# Mutating a helical minibinder against an FHA domain protein

The target was an FHA domain-containing protein from Chloroflexota: MSNEPERNVFLIINQQITPLIKDVTSFGRLLDNDVVLQDESISRHHAEICSEDGKYILIDKNSTSGTFVNGRRIARCVLNSGDLISLATLQIMFVNNNSKIADHSALATNNLVLKSNRKGDPDGA

The starting design was a 69-residue minibinder: SLQRRAASLMVQAKMLAMRPHPSLRDVERTIRRLEKMIEEVKKDPRVRFLAPFLEQMLRLSKRVRRALQ

The site was a largely hydrophobic patch on the target's strands, including Phe10, Ile12, Ile17, Leu84, Met93 and Val95, with polar groups from Arg7, Gln15, Asn70 and the Gly82 backbone. The binder met it with helices 1 and 3.

All structures and outcomes here were computed, and none was measured in an assay. Each step mutated the running best binder, and its mutations were carried forward only where stated.

## Step 1: Positions 4 and 10

With arginine 4 to asparagine and methionine 10 to tryptophan, predicted affinity fell sharply from the starting design. On helix 1, Arg4 had rested against target Gln15, and Met10 had grazed target Ile12 and Met93. The variant could not be placed reliably, so crowding by the large indole ring was only a possible cause.

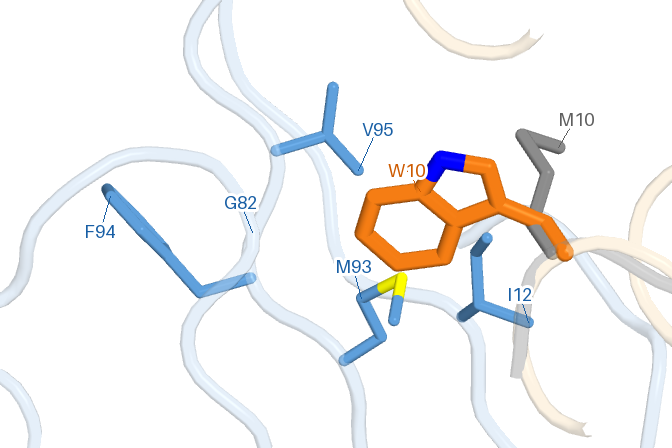
Methionine 10 (gray) to tryptophan (orange), overlaid on the earlier pose, with target Ile12, Met93 and Val95 (blue). These views use one predicted model apiece and draw its polar contacts as dashes; the text goes by what most predictions agree on, which may be fewer bonds.

## Step 2: Positions 49 and 63

Phenylalanine 49 to serine and arginine 63 to asparagine, both on helix 3, gave lower predicted affinity. Phe49 had lain against target Arg7 and Phe10, whereas serine found no lasting partner and the binder shifted. Position 63 had no stable contact either way, making the lost ring the likelier cause.

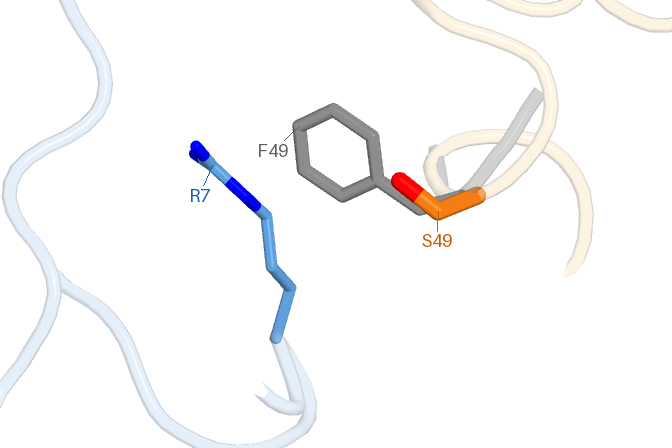
Phenylalanine 49 to serine, shown in the new pose beside target Arg7.

## Step 3: Positions 8 and 18

After serine 8 to glycine and methionine 18 to isoleucine, predicted affinity rose sharply. On helix 1, Gly8 kept little of serine's contact with target Gln15, while Ile18 held target Asn70 but gave up target Leu84.

The binder resettled, bringing Val11 onto target Ile12, Met15 onto target Gln91 and Leu50 onto target Ile17. Shorter side chains may have allowed a closer fit, though neither mutation was tested alone. This became the running best.

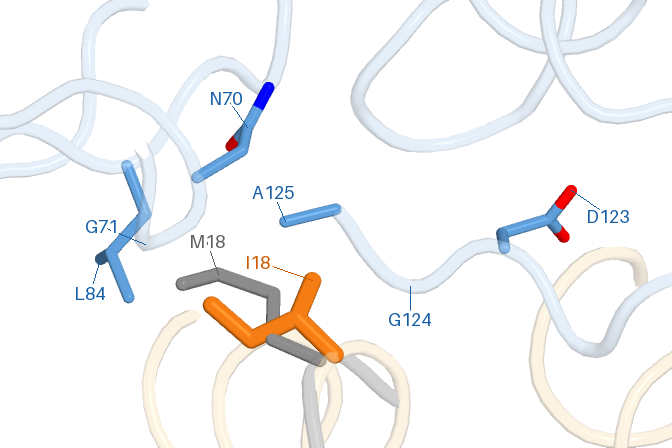
Methionine 18 to isoleucine, shown in the new pose with target Asn70, Gly71 and Leu84.

## Step 4: Positions 50 and 60

Leucine 50 to isoleucine and leucine 60 to histidine left predicted affinity much lower. On helix 3, position 50 kept target Ile17 but lost target Phe10, while position 60 stayed marginal. Binder Phe49 and Phe53 gained contacts as Met10, Val11 and Met15 lost some, suggesting a shift at the expense of helix 1.

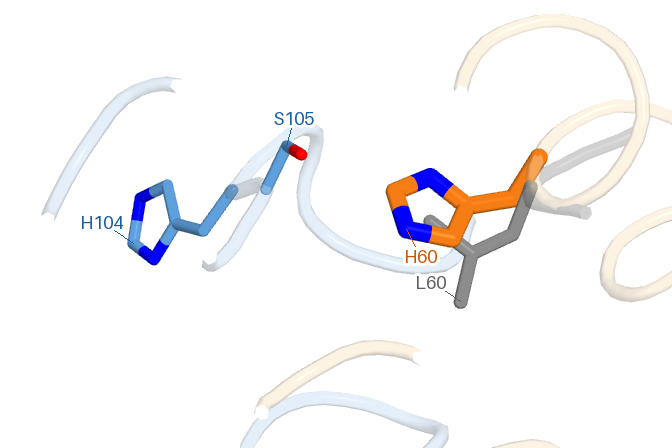
Leucine 60 to histidine, shown in the new pose near target His104 and Ser105.

## Step 5: Positions 10 and 63

Methionine 10 to leucine came with arginine 63 to asparagine, and predicted affinity was about unchanged. Leucine covered target Ile12 and Met93 as methionine had, consistent with their similar size and hydrophobicity. Position 63 again had no stable partner, which strengthened the case that losing Phe49 had hurt in step 2.

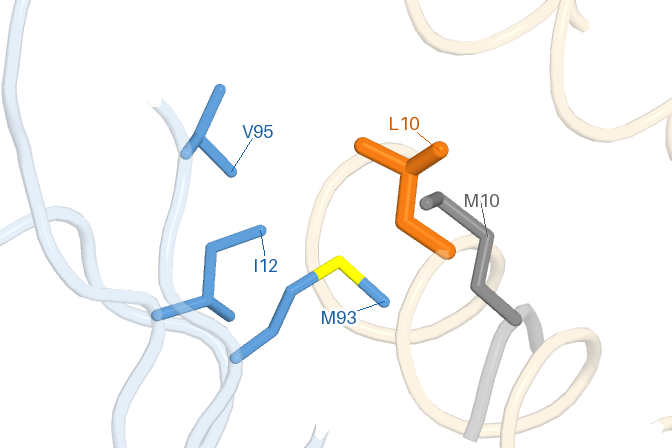
Methionine 10 to leucine, with target Ile12, Met93 and Val95.

## Step 6: Positions 4 and 14

This step combined arginine 4 to tyrosine with lysine 14 to aspartate, and predicted affinity fell steeply. Arg4 had hydrogen-bonded to target Gln15, and Lys14 had stretched across target Leu84 and Met93. No trustworthy pose emerged, but a short, negatively charged side chain would plausibly suit that hydrophobic surface poorly.

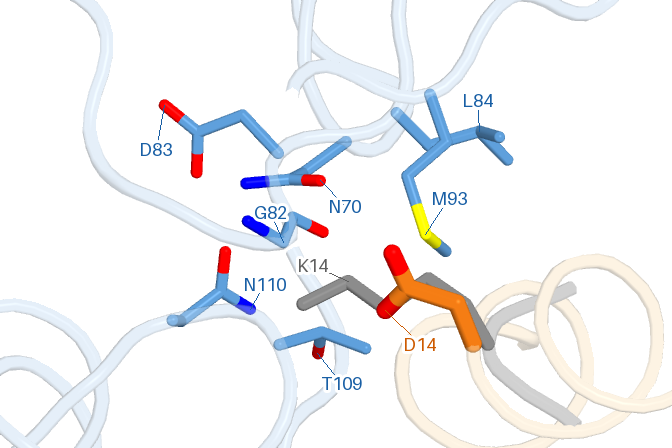
Lysine 14 to aspartate, overlaid on the earlier pose, with target Gly82, Asp83, Leu84 and Met93.

## Step 7: Positions 18 and 60

With isoleucine 18 to phenylalanine and leucine 60 to phenylalanine, predicted affinity was lower. Phe18 reached target Leu84 as well as Asn70, and Phe60 met target Leu107. However, Met10 left target Met93 and Leu50 left target Ile17, so accommodating the rings may have cost more useful packing.

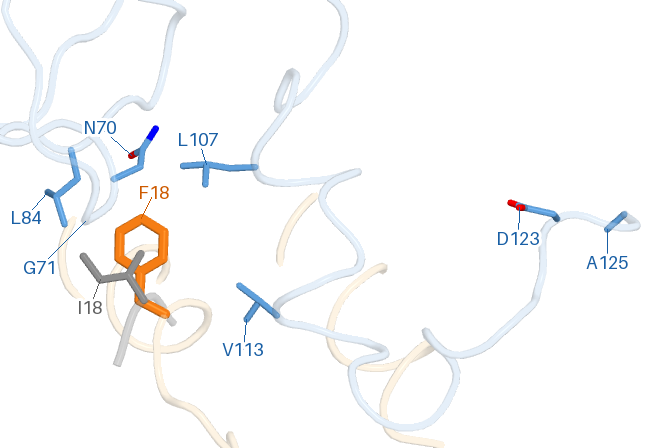
Isoleucine 18 to phenylalanine, beside target Asn70, Gly71 and Leu84.

## Step 8: Positions 14 and 18

Lysine 14 to isoleucine and isoleucine 18 to valine produced a large fall in predicted affinity. Lys14 had covered target Leu84 and Met93, and Ile18 had touched target Asn70. Without a dependable pose the cause stayed uncertain, though hydrophobicity alone may not have sufficed at position 14.

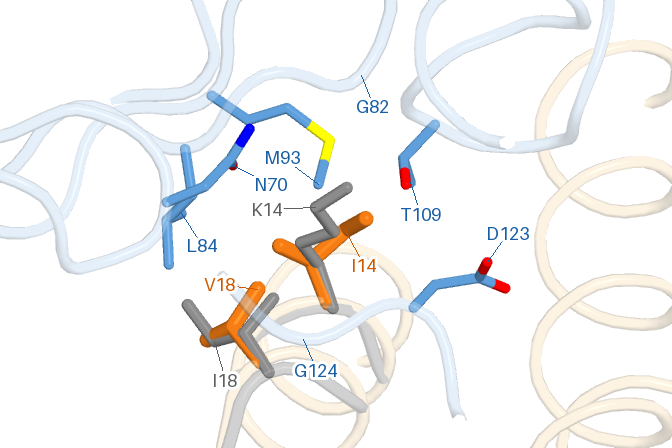
Lysine 14 to isoleucine and isoleucine 18 to valine, overlaid on the earlier pose, with target Asn70, Leu84 and Met93.

## Step 9: Positions 57 and 60

After methionine 57 to leucine and leucine 60 to isoleucine, predicted affinity fell. These helix 3 residues had only brushed target Met93 and Thr109, respectively. Both touches vanished as the binder moved, but such faint contacts hardly explained the result.

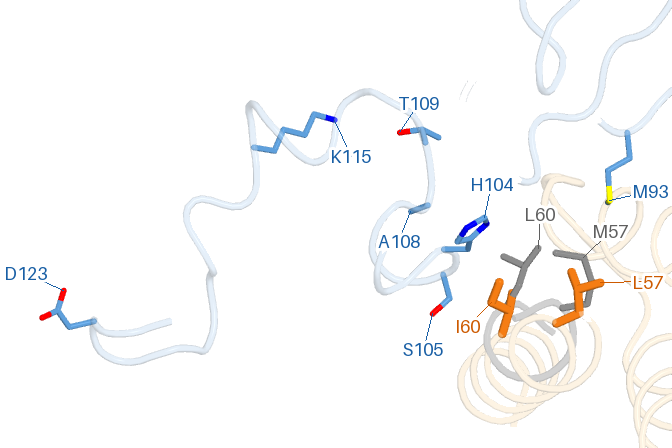
Methionine 57 to leucine and leucine 60 to isoleucine, with target Met93, Ser105 and Thr109.

## Step 10: Positions 49 and 57

Phenylalanine 49 to glutamine plus methionine 57 to asparagine gave far lower predicted affinity. Position 49 lost its hold on target Arg7, Phe10 and Ile17, and binder Leu50 came off target Phe10. Position 57 still skimmed target Met93. As in step 2, a polar residue seemed a poor substitute for the ring.

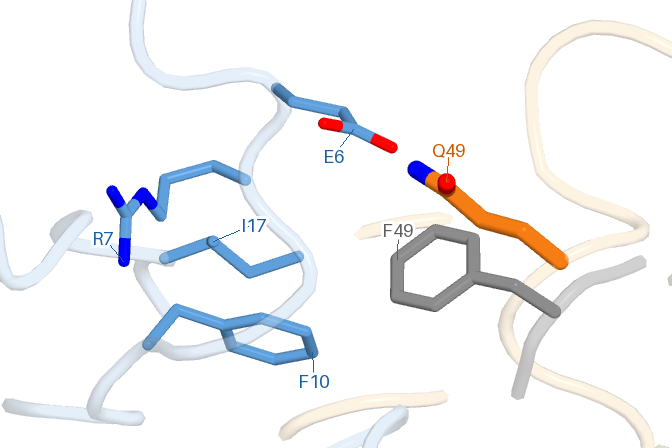
Phenylalanine 49 to glutamine, with target Arg7, Phe10 and Ile17.

## Step 11: Positions 18 and 56

The mutations were isoleucine 18 to arginine and glutamine 56 to isoleucine, and predicted affinity fell sharply. Arg18 hydrogen-bonded to the backbone of target Asn70. On helix 3, position 56 went from grazing target Ser81 to lying against target Asp103 and Leu107. Despite further gains nearby, binder Met10, Met15 and Phe49 lost target Met93, Leu84 and Ile17, respectively, and that strand packing probably mattered more.

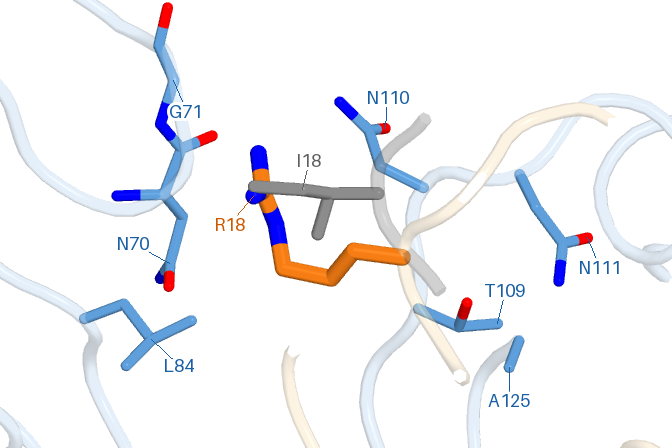
Isoleucine 18 to arginine, near target Asn70, Gly71 and Leu84.

## Step 12: Positions 14 and 67

With lysine 14 to glutamine and alanine 67 to valine, predicted affinity was much lower. Gln14 kept target Leu84 and Met93 and added hydrogen bonds to the target's Gly82 backbone and His104, although Met15 lost target Gln91. Position 67, near the binder's end, stayed uninvolved. The contacts explained little, but lysine's charge may have mattered.

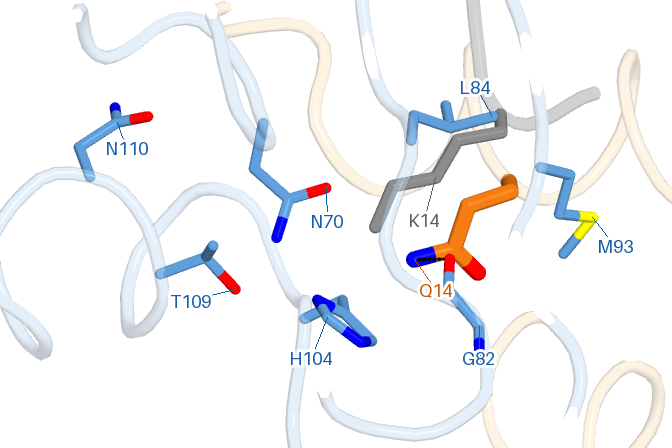
Lysine 14 to glutamine, with target Gly82, Leu84, Met93 and His104.

## Step 13: Positions 4 and 18

Arginine 4 to alanine and isoleucine 18 to valine made predicted affinity fall. Ala4 could not keep arginine's hydrogen bond to target Gln15, and Val18 scarcely reached target Asn70. Either shortening could have been responsible. Valine still allowed a pose here, hinting that losing Lys14 had been the larger problem in step 8.

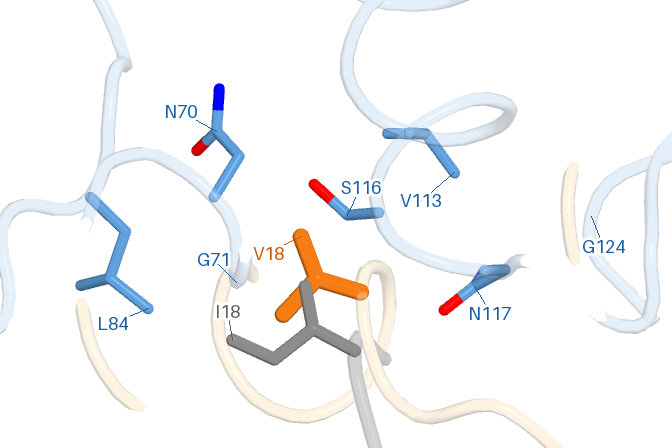
Isoleucine 18 to valine, beside target Asn70, Gly71 and Leu84.

## Step 14: Positions 7 and 40

With alanine 7 to leucine and glutamate 40 to alanine, predicted affinity rose. On helix 1, Ala7 had touched target Ile12 and Gln15, and leucine extended that to target Gln16 and Ile17. Position 40, on helix 2, had no stable contact, so the added coverage was the likelier cause.

As the pose adjusted, Gln56 gained a hydrogen bond to the backbone of target Ser81, while Gln3 left target Ile17 and Leu50 left target Phe10 and Ile17. Both mutations joined Gly8 and Ile18 in the running best.

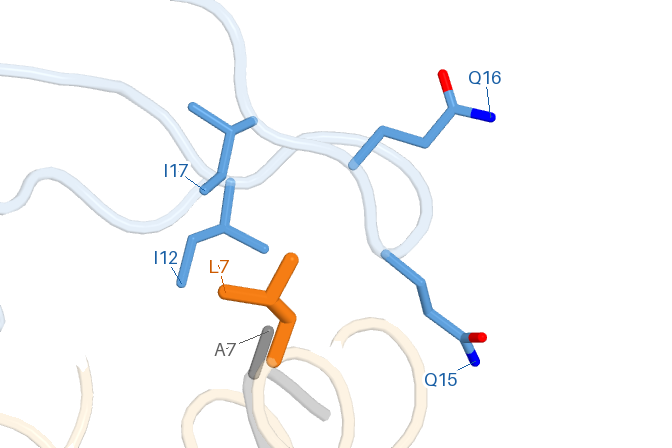
Alanine 7 to leucine, with target Ile12, Gln15, Gln16 and Ile17.

## Step 15: Positions 15 and 53

Methionine 15 to threonine and phenylalanine 53 to leucine left predicted affinity roughly level. On helix 1, Thr15 retained only light contact with target Leu84 and Gln91. On helix 3, position 53 kept target Val95 and exchanged target Phe10 and Asn97 for Met93, so leucine may have found comparable hydrophobic packing.

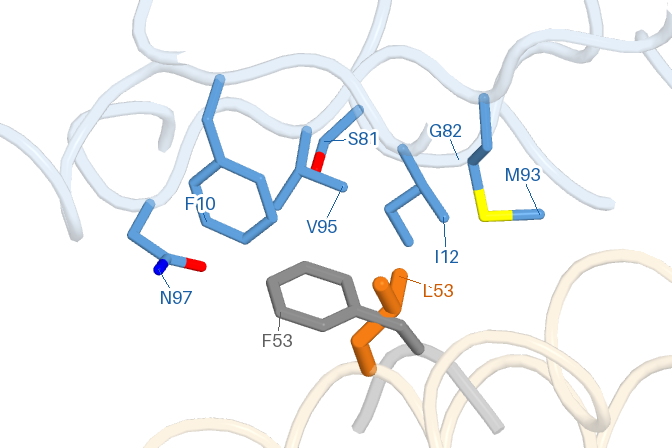
Phenylalanine 53 to leucine, with target Phe10, Met93, Val95 and Asn97.

## Step 16: Positions 4 and 57

After arginine 4 to histidine and methionine 57 to glutamine, predicted affinity held about steady. Histidine took over the packing against target Gln15, and position 57 still brushed target Met93. Binder Gln56 lost its hydrogen bond to target Ser81, suggesting that bond contributed little.

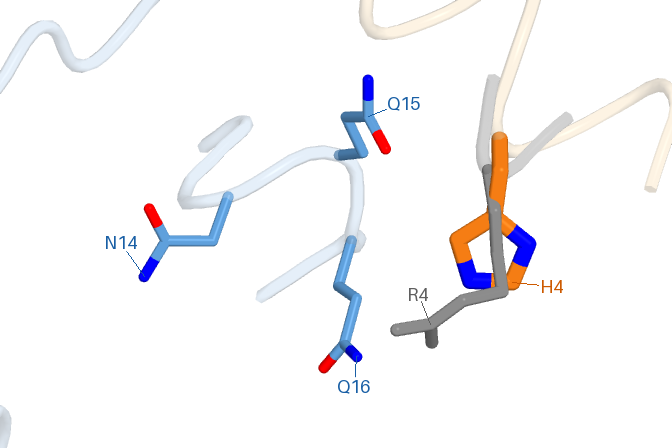
Arginine 4 to histidine, beside target Asn14, Gln15 and Gln16.

## Step 17: Positions 4 and 14

Arginine 4 to alanine came with lysine 14 to threonine, and predicted affinity was far lower. Ala4 hardly reached target Gln15. Lys14 had bonded to the target's Gly82 backbone and lain across its Leu84 and Met93, all of which threonine merely grazed. New contacts, including a salt bridge from Arg63 to target Asp103, apparently could not compensate.

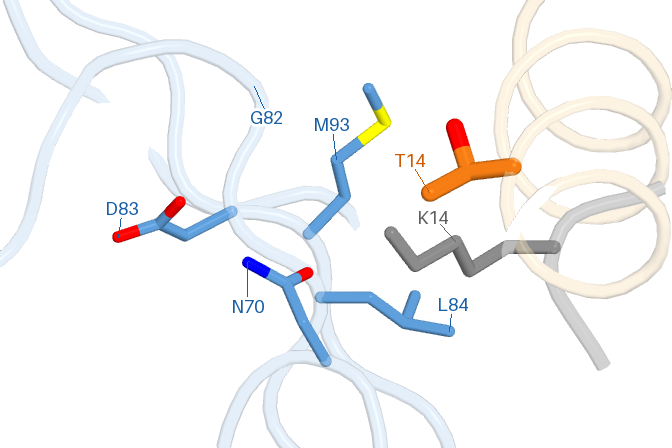
Lysine 14 to threonine, with target Gly82, Asp83, Leu84 and Met93.

## Step 18: Positions 7 and 63

Following leucine 7 to asparagine and arginine 63 to tyrosine, predicted affinity fell. Asn7 hydrogen-bonded to the backbone of target Gln15 but lost target Gln16 and Ile17, and Met10 left target Ile12. Position 63, previously almost free, settled against target His104, Ala108 and Val113. The lost hydrophobic packing seemed to outweigh these gains.

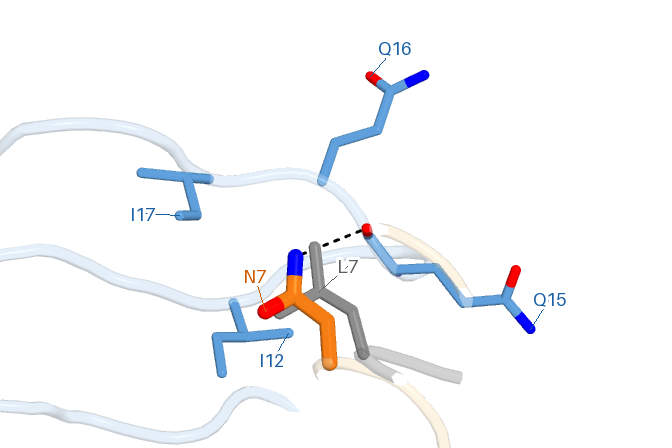
Leucine 7 to asparagine, with target Ile12, Gln15, Gln16 and Ile17.

## Step 19: Positions 7 and 66

Leucine 7 to alanine and arginine 66 to lysine gave lower predicted affinity. Ala7 no longer reached target Gln16 and Ile17, although binder Gln3 and Leu50 recovered their earlier contacts. That fitted a benefit from leucine, but did not isolate it, since position 66 on helix 3 also lost target Pro122.

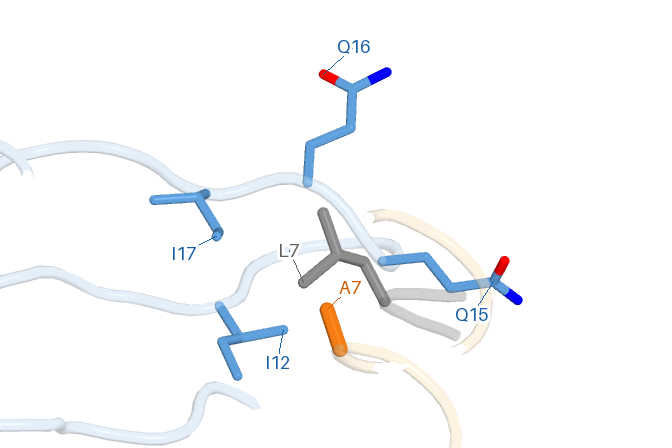
Leucine 7 to alanine, beside target Ile12, Gln15, Gln16 and Ile17.

## The overall best design

The step 14 design finished best, with predicted affinity far higher than at the start: SLQRRALGLMVQAKMLAIRPHPSLRDVERTIRRLEKMIEAVKKDPRVRFLAPFLEQMLRLSKRVRRALQ

It carried serine 8 to glycine, methionine 18 to isoleucine, alanine 7 to leucine and glutamate 40 to alanine, and its interface was predicted with confidence.

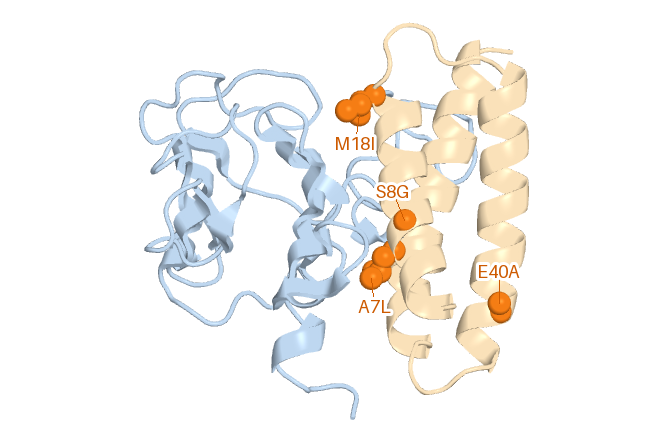
The final complex, with the target pale blue, the binder pale orange and the side chains changed from the start as orange spheres.

## What the predictions favored

Because mutations came in pairs, these preferences were inferences. On helix 1, the predictions favored leucine at 7, spanning target Ile12 through Ile17, and a medium-sized hydrophobic residue at 10, with Val11 also on target Ile12. Lysine at 14 offered a long aliphatic stem for target Leu84 and Met93 and a charged tip for the target's Gly82 backbone, and every replacement accompanied a large fall in predicted affinity. Isoleucine at 18, against target Asn70, was favored together with glycine at 8. At 4, arginine or histidine could cover target Gln15.

On helix 3, the predictions favored phenylalanine at 49 against target Arg7, Phe10 and Ile17, and phenylalanine or leucine at 53 over target Val95.

They disfavored polar residues at 49, small or polar ones at 7, and any tested substitute for Lys14 or Ile18. Designs that gained contacts around target Asp103 to Val113 while giving up packing on the target's strands consistently had lower predicted affinity.